The binder covers a patch of the hydrogenase expression/formation protein HupK where helices and loops present leucines, prolines and a phenylalanine, bordered by positively charged arginines.

Target sequence: MLDLDRDVSGLRAVPAPSLPLARLVEGRAVEEVADLLPRLFNLCRVAQTVALRMALGLERIETGALAAEIAREHALKLSVVWPVRLGLPVQAGQAALGGEFPDDAEGFSRYMRGEAGIAPLLRAVAARFAPGEGVCGVLPEVTPERSLTLTAQENSIAARHLAHPVMLHVERHYGRGPLWRVVARVLDLKAAEQGNLPVPHLTPEGVAIVPAARGLYAVRAEVEAGRVRDLCRVTPTDHLMADGGIMAQALASLPRAKHAEARLLVDLLDPCAPVTLEGGHHA

Starting design, a helical minibinder of 89 residues: SNKEILLWFINRVNLGSKDEESNKDIFEIAEDFLKETKSKLSEDDKKEIRKAAEKRIKELEKLIKSKDEERYYQYVKLKESFESLLESV

Predicted structure:
Amino acid sequence: MLDLDRDVSGLRAVPAPSLPLARLVEGRAVEEVADLLPRLFNLCRVAQTVALRMALGLERIETGALAAEIAREHALKLSVVWPVRLGLPVQAGQAALGGEFPDDAEGFSRYMRGEAGIAPLLRAVAARFAPGEGVCGVLPEVTPERSLTLTAQENSIAARHLAHPVMLHVERHYGRGPLWRVVARVLDLKAAEQGNLPVPHLTPEGVAIVPAARGLYAVRAEVEAGRVRDLCRVTPTDHLMADGGIMAQALASLPRAKHAEARLLVDLLDPCAPVTLEGGHHA
Amino acid sequence: SNKEILLWFINRVNLGSKDEESNKDIFEIAEDFLKETKSKLSEDDKKEIRKAAEKRIKELEKLIKSKDEERYYQYVKLKESFESLLESV
Repeated sequence: MLDLDRDVSGLRAVPAPSLPLARLVEGRAVEEVADLLPRLFNLCRVAQTVALRMALGLERIETGALAAEIAREHALKLSVVWPVRLGLPVQAGQAALGGEFPDDAEGFSRYMRGEAGIAPLLRAVAARFAPGEGVCGVLPEVTPERSLTLTAQENSIAARHLAHPVMLHVERHYGRGPLWRVVARVLDLKAAEQGNLPVPHLTPEGVAIVPAARGLYAVRAEVEAGRVRDLCRVTPTDHLMADGGIMAQALASLPRAKHAEARLLVDLLDPCAPVTLEGGHHA
Repeated sequence: SNKEILLWFINRVNLGSKDEESNKDIFEIAEDFLKETKSKLSEDDKKEIRKAAEKRIKELEKLIKSKDEERYYQYVKLKESFESLLESV
């Protein structure tokens, strides 16, 4: 009986076609590529610019702009985009979003009953997705060694808050689902405002690893005489959409009765490009 | 291939975005890339690229007829940008 609702039709997310990035940039001057590529990608533009410039050996952009971009993206989702999608009033004030957020399970339980901060948003998410719905199992965290590999990995902002008591509490009771991921976004907003985000860095192997509003960007370039010979870029959305990854598992965990909620689930997973849904009752 | 890149540009323009500068950047880069690669495109490649641009124009024509007064001029400007790209092929 447990598996009856979960074995209905293969809801699946269809990723946008890949850009043959190496072909686009091969032979171009490093300065030209550094200007070109950030203009092509609509979201996380500062993070992508920082990662690209580090990988190309160019002067980097100030990290304050990166933290501001991340904070702005989180505040927009928490106070405008997601409340509207869930039929809630727009919430004003970025400080109100993160400043009162609880630091343990007991405080979180009280928070969820109140009207402070984003508690109404969190309740609306929990009302739409019961425990075990829209969830992913434990996936490997991104490391430098696998950052450029398109396998199932937890390349998300939640990866930087795994040990937080509220994250542990939500994981135990709901799984790694939409509620867990929205909580992670509040925690990451606080981290961005407090200067507690991971520091951009270049590995000895030449991989630039940069925090972003959706996870980590990884970029590696081969440069000869000031010109790009090859470029590899892996984004949070690339890992989100990997075979057996977060998106695939989240959609597979929706019972048939919740297939109408699939679009909302996709939106809460926050891909950087539109995703086409196929299969299911309402695809 | 150069065709795949041009198709990527055409299909990635976001019609519903307030990020008008991002769409402008996509068209500028697409036009420059087309200029650099046009002589290497086969006639079959060019035909496929034209068809993709024409599909986007038809989508915009429908949006223009929907009488969304807030977005009307944005849709017209996007349509003109696709028409310019199409003319360059």

All structures and effects on binding described here come from a computational model's assessment of the interface, not from measurement. Each candidate is made from the best design so far, and its mutations carry forward only if it improves on that design.

## Candidate 1: F33L

Phe33, in the binder's second helix, rests against target Leu24. What happens when leucine takes its place?

Prediction: Binding is expected to weaken greatly. The model finds no reliable placement for the binder, so there are no new contacts to inspect. Leucine is also hydrophobic, but may lack the reach and broad face of the aromatic ring.

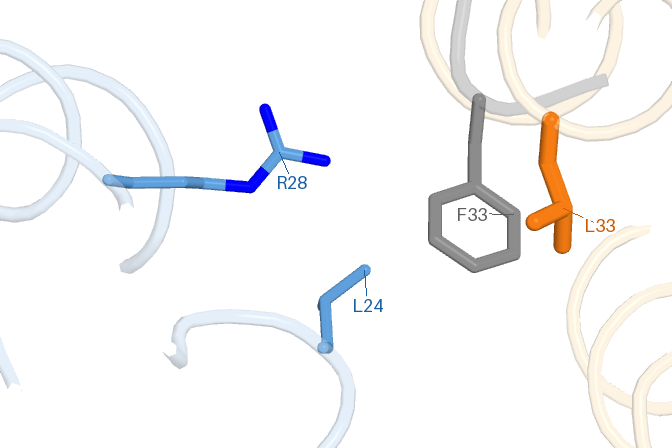
F33L beside target Leu24 and Arg28, with the old side chain in gray, the new one in orange and target residues in blue. Dashes in these pictures mark polar contacts in a single prediction; the text goes by what most predictions agree on, which may be fewer bonds.

## Candidate 2: N2D

Asn2, at the start of the binder's first helix, hydrogen-bonds to target Arg23. How does aspartate compare?

Prediction: It outperforms asparagine in silico, and N2D is carried forward. Asp2 forms a salt bridge with Arg23, while binder Ser22 loses its hydrogen bond to target Asn42. The gain probably comes from adding a complementary charge with almost no change in size.

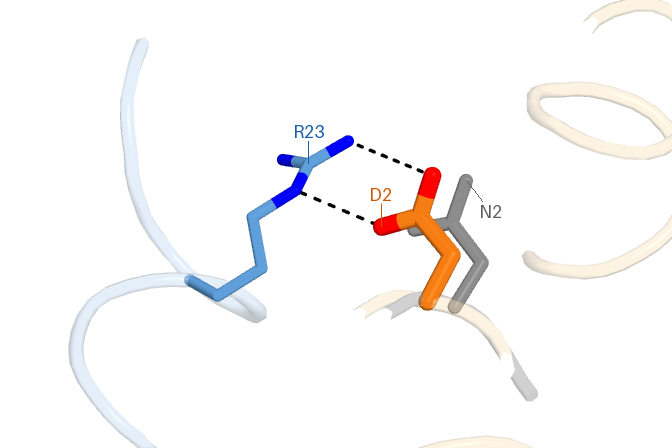
N2D beside target Arg23.

## Candidate 3: S22A and I29V

In the binder's second helix, Ser22 now only grazes target Asn42, while Ile29 lies against target Leu36, Arg39 and Leu40. What follows from shrinking both?

Prediction: This candidate is less likely to bind, by the model, and is dropped. Ala22 still grazes Asn42, and Val29 keeps the leucines but loses Arg39. That loss may matter, though this pair alone cannot separate the mutations.

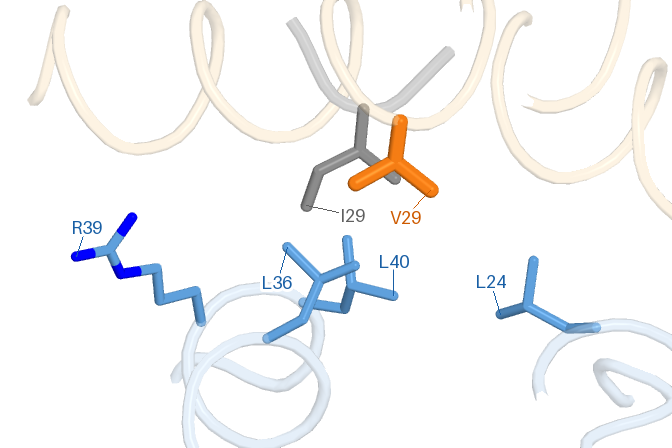
I29V among target Leu24, Leu36, Arg39 and Leu40.

## Candidate 4: I29V

Binder Ile29 touches target Leu36, Arg39 and Leu40. What does valine do here when binder Ser22 is left alone?

Prediction: I29V underperforms in silico on its own. Contact with Arg39 again disappears, although Ser22 regains its hydrogen bond to target Asn42. Isoleucine's extra carbon likely fills space beside the arginine.

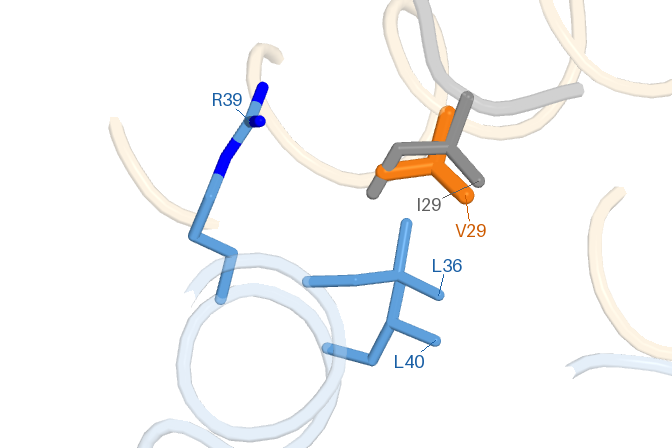
I29V beside target Leu36, Arg39 and Leu40.

## Candidate 5: E4R and F33H

Glu4, in the binder's first helix, brushes target Pro20, and binder Phe33 meets target Leu24. How do arginine and histidine fare in their places?

Prediction: Together they are predicted to weaken binding sharply, leaving no dependable model of the complex. Histidine may be too polar for Leu24, and Arg4 brings positive charge toward an arginine-rich surface. Either or both could be responsible.

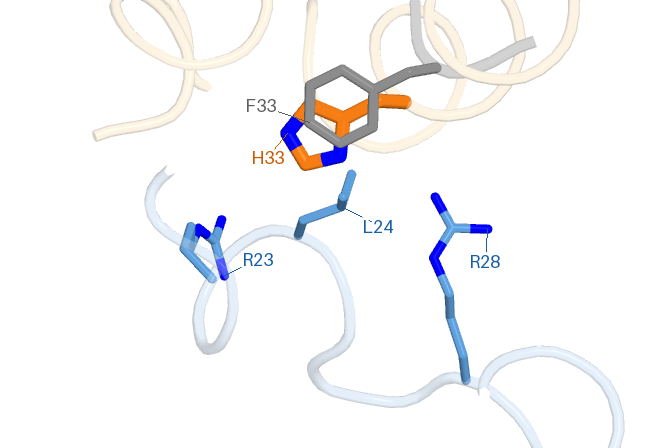
F33H near target Arg23, Leu24 and Arg28.

## Candidate 6: S22A

Binder Ser22 makes only glancing contact with target Asn42. Does removing just its hydroxyl matter?

Prediction: Modelled binding is essentially unchanged, so serine stays. Ala22 skims target Arg45, and binder Trp8 gains contact with target Leu40. The hydroxyl seems dispensable, which points to I29V as the liability in candidate 3.

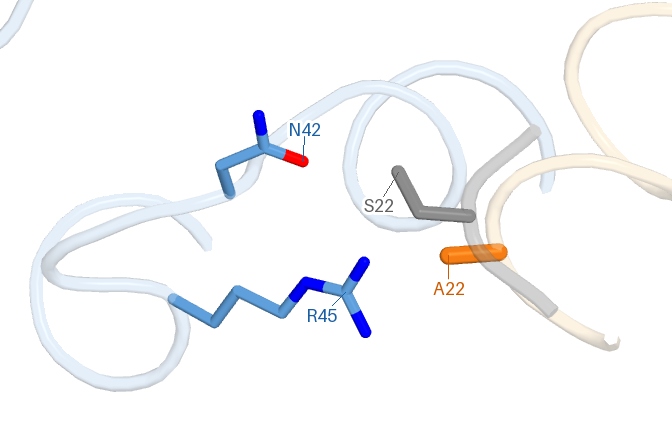
S22A near target Asn42 and Arg45.

## Candidate 7: D2N and R50K

Binder Asp2 pairs with target Arg23, whereas Arg50, in the binder's third helix, has no lasting target contact. What comes of restoring Asn2 and introducing Lys50?

Prediction: The pair underperforms in silico. The salt bridge reverts to a hydrogen bond, and Lys50 also stays off the target. Given candidate 2, the lost charge is the likelier cause, although R50K is not tested alone.

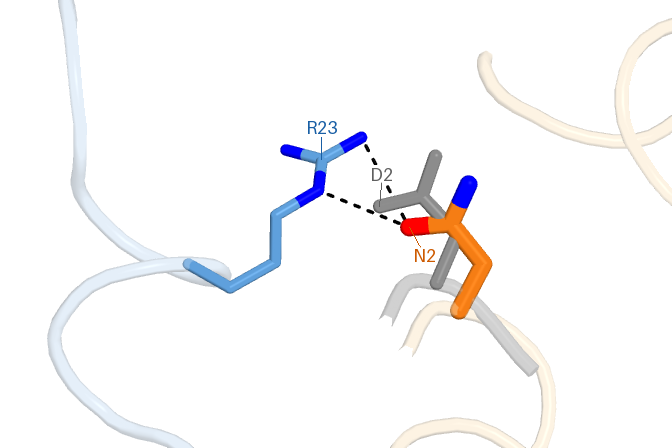
D2N beside target Arg23.

## Candidate 8: E70D

Glu70 sits in a binder loop with no persistent target contact. What is the effect of shortening it to aspartate?

Prediction: By the model, the candidate is about as likely to bind as before, and the mutation is not kept. Asp70 does not engage the target either. Preserving a charge away from the interface presumably changes little.

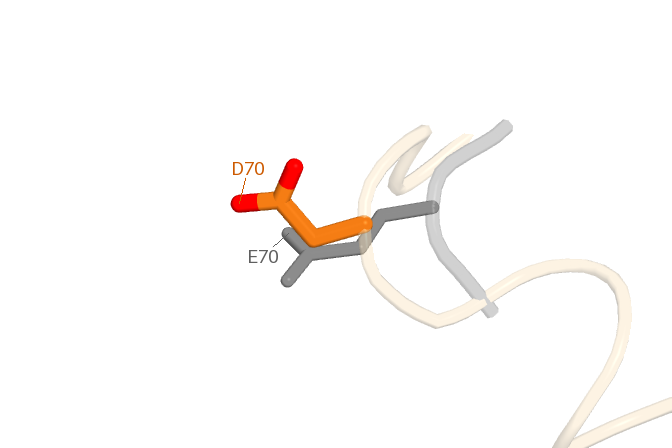
E70D, with no target residue close enough to be drawn.

## Candidate 9: D25Q

Asp25, in the binder's second helix, lies against target Arg39 and forms a salt bridge with it. How does glutamine fare there?

Prediction: The model makes binding far less likely and cannot settle on a bound arrangement. Glutamine can form hydrogen bonds but is longer and neutral. Arg39 appears to need Asp25, even though binder Glu28 also pairs with it.

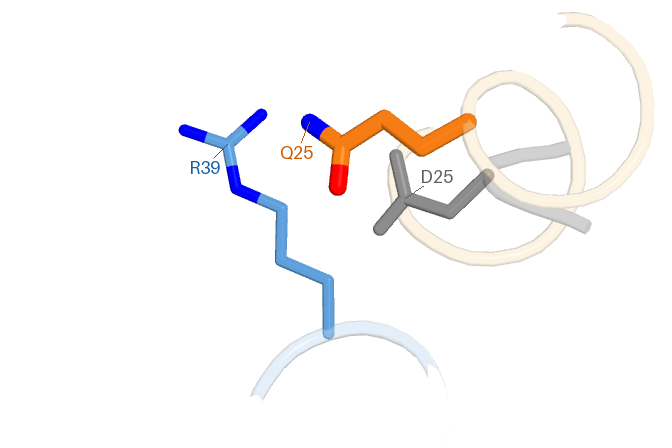
D25Q beside target Arg39.

## Candidate 10: D2A

What happens when binder Asp2, the salt-bridge partner of target Arg23, becomes alanine?

Prediction: D2A underperforms by a wide margin in silico, with no trustworthy complex. Alanine offers neither aspartate's charge nor asparagine's hydrogen bond, which plausibly explains why it is the least favored of the three.

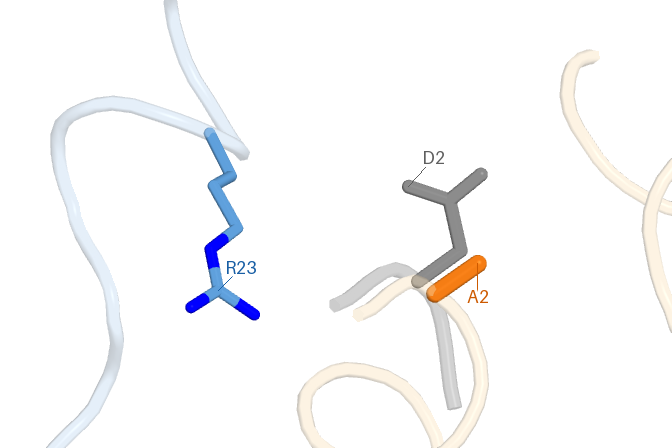
D2A beside target Arg23.

## Candidate 11: I5V and F9M

In the binder's first helix, Ile5 contacts target Leu19, Pro20, Arg23 and Leu24, while Phe9 contacts target Leu24 and Leu40. What do valine and methionine do in their places?

Prediction: The pair is predicted to strengthen binding, and both mutations join the best design so far. Val5 touches only Pro20 and Leu24, and Met9 keeps both leucines. The contacts do not explain the gain. Flexible methionine might fit more comfortably beside a smaller neighbor, but neither mutation can be credited separately.

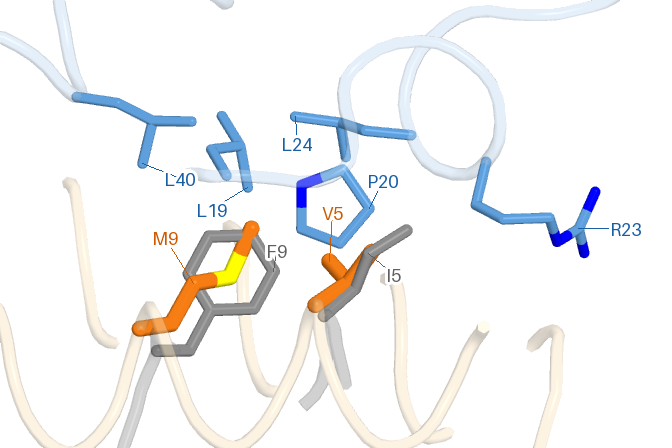
I5V and F9M among target Leu19, Pro20, Arg23, Leu24 and Leu40.

## Candidate 12: W8K

Trp8, in the binder's first helix, hydrogen-bonds to the backbone of target Pro17 and nestles against target Ser18, Leu19, Leu40 and Phe41. What if it becomes lysine?

Prediction: A large loss of binding is expected, and the binder's placement becomes uncertain. A slender, charged side chain probably cannot cover this mostly nonpolar surface as tryptophan's rings do.

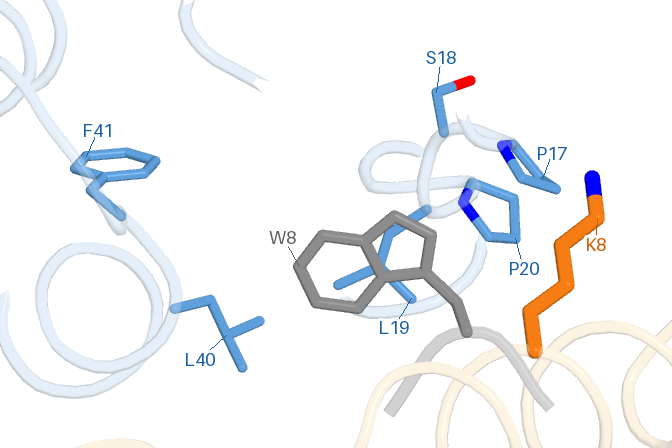
W8K among target Pro17, Ser18, Leu19, Pro20, Leu40 and Phe41.

## Candidate 13: D2A and D25L

Binder Asp2 and Asp25 form salt bridges with target Arg23 and Arg39, respectively. How does the design respond when both become nonpolar?

Prediction: It underperforms severely in silico, and no convincing complex emerges. Neither replacement can form a salt bridge. D2A was already very costly alone, so the share due to D25L is unknown.

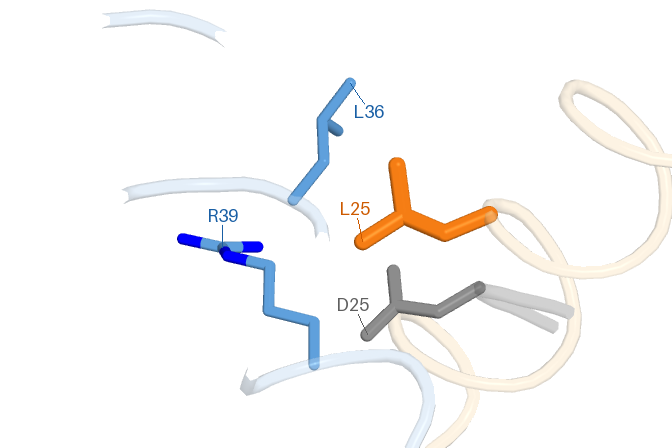
D25L near target Leu36 and Arg39.

## Candidate 14: S22R

Binder Ser22 now sits just within reach of target Arg39, Asn42 and Arg45. What does a long, positively charged arginine do here?

Prediction: This candidate is more likely to bind, by the model, and S22R is kept. Arg22 hydrogen-bonds to the backbone of target Leu40 and Phe41 and leans on Asn42. Its reach to those backbone oxygens probably outweighs any repulsion from nearby arginines.

Elsewhere, binder Asp19 gains a salt bridge with target Arg45, and binder Val5 meets target Arg23. Binder Trp8 loses its hydrogen bond to target Pro17 and its contact with Phe41, and binder Arg12 releases the Leu40 backbone.

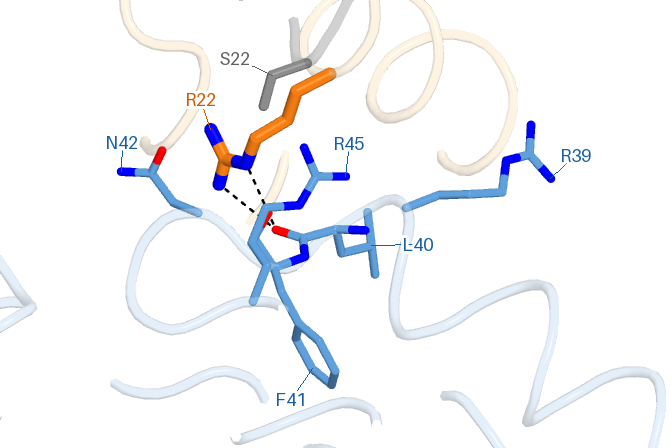
S22R among target Arg39, Leu40, Phe41, Asn42 and Arg45.

## Candidate 15: R22D

Binder Arg22 engages target Asn42 and the backbone of target Leu40 and Phe41. With target arginines nearby, what does reversing its charge do?

Prediction: R22D is predicted to weaken binding. Asp22 makes no stable target contact, and binder Asp19 loses its salt bridge to target Arg45. Binder Trp8 recovers target Pro17 and Phe41, and binder Phe33 gains target Arg23, apparently without compensating. Length and hydrogen-bond donors seem to matter more here than negative charge.

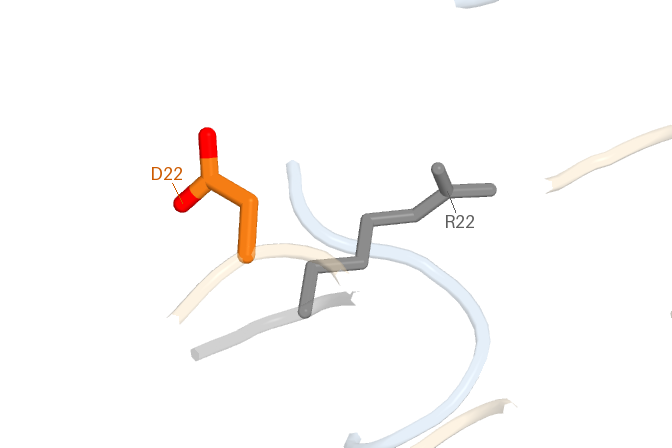
R22D, with the old binder laid onto the new pose and no target residue close enough to be drawn.

## Candidate 16: F33I

Binder Phe33 still rests on target Leu24. How does branched, nonpolar isoleucine compare?

Prediction: Isoleucine underperforms in silico, so phenylalanine stays. Ile33 merely brushes target Leu24 and Arg28, and binder Met9 loses Leu24. Binder Arg22 loses its hydrogen bond to target Phe41 and nears the like-charged target Arg45, though binder Trp8 regains target Pro17 and Phe41. As with leucine and histidine, a smaller side chain may cover Leu24 too poorly.

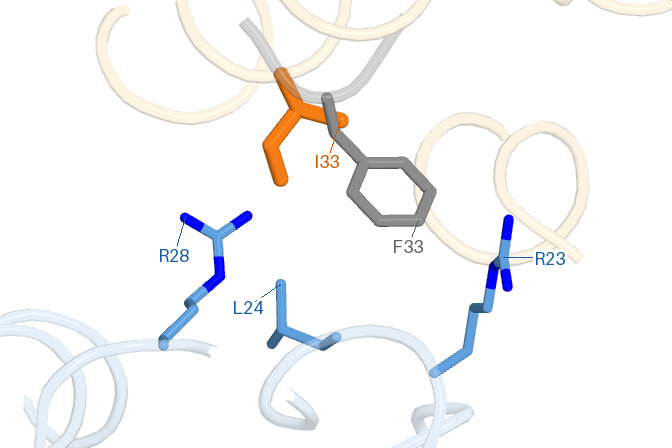
F33I near target Arg23, Leu24 and Arg28.

## The final design

Candidate 14 is the best overall. It carries N2D, I5V, F9M and S22R, far outperforms the starting design in silico, and has a confidently modelled interface.

Final sequence: SDKEVLLWMINRVNLGSKDEERNKDIFEIAEDFLKETKSKLSEDDKKEIRKAAEKRIKELEKLIKSKDEERYYQYVKLKESFESLLESV

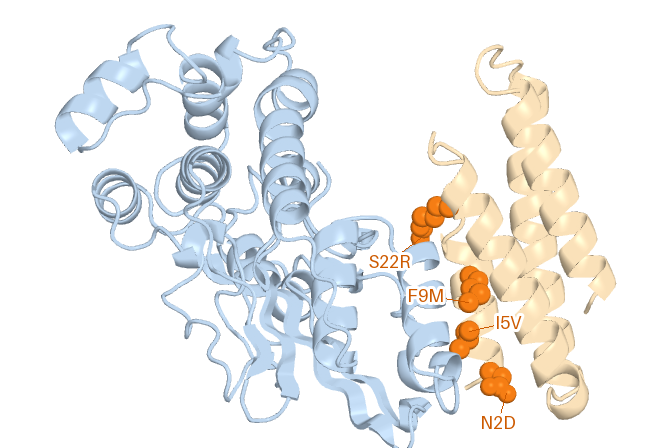
The whole final complex, with the target in pale blue, the binder in pale orange and side chains that differ from the start as orange spheres.

## What HupK wants from a binder

The predictions favor a hydrophobic center over target Leu19, Pro20, Leu24, Leu36 and Leu40. On the binder, that means large aromatic side chains at Trp8 and Phe33, isoleucine rather than valine at position 29, and Val5 with Met9, which are supported only as a pair.

Around this center, they favor acids facing the target's arginines, above all binder Asp2 for Arg23 and binder Asp25 for Arg39. Binder Asp19, Glu28 and Glu36 also pair with target Arg45, Arg39 and Arg28, respectively, though no candidate tests them. At binder position 22, the preference is instead for arginine, which can reach the target backbone and donate hydrogen bonds.

The model's results argue against neutralizing binder Asp2 or Asp25, shrinking Ile29 or Phe33, replacing Trp8 with lysine, or swapping Arg22 for aspartate simply because the surrounding surface is positive.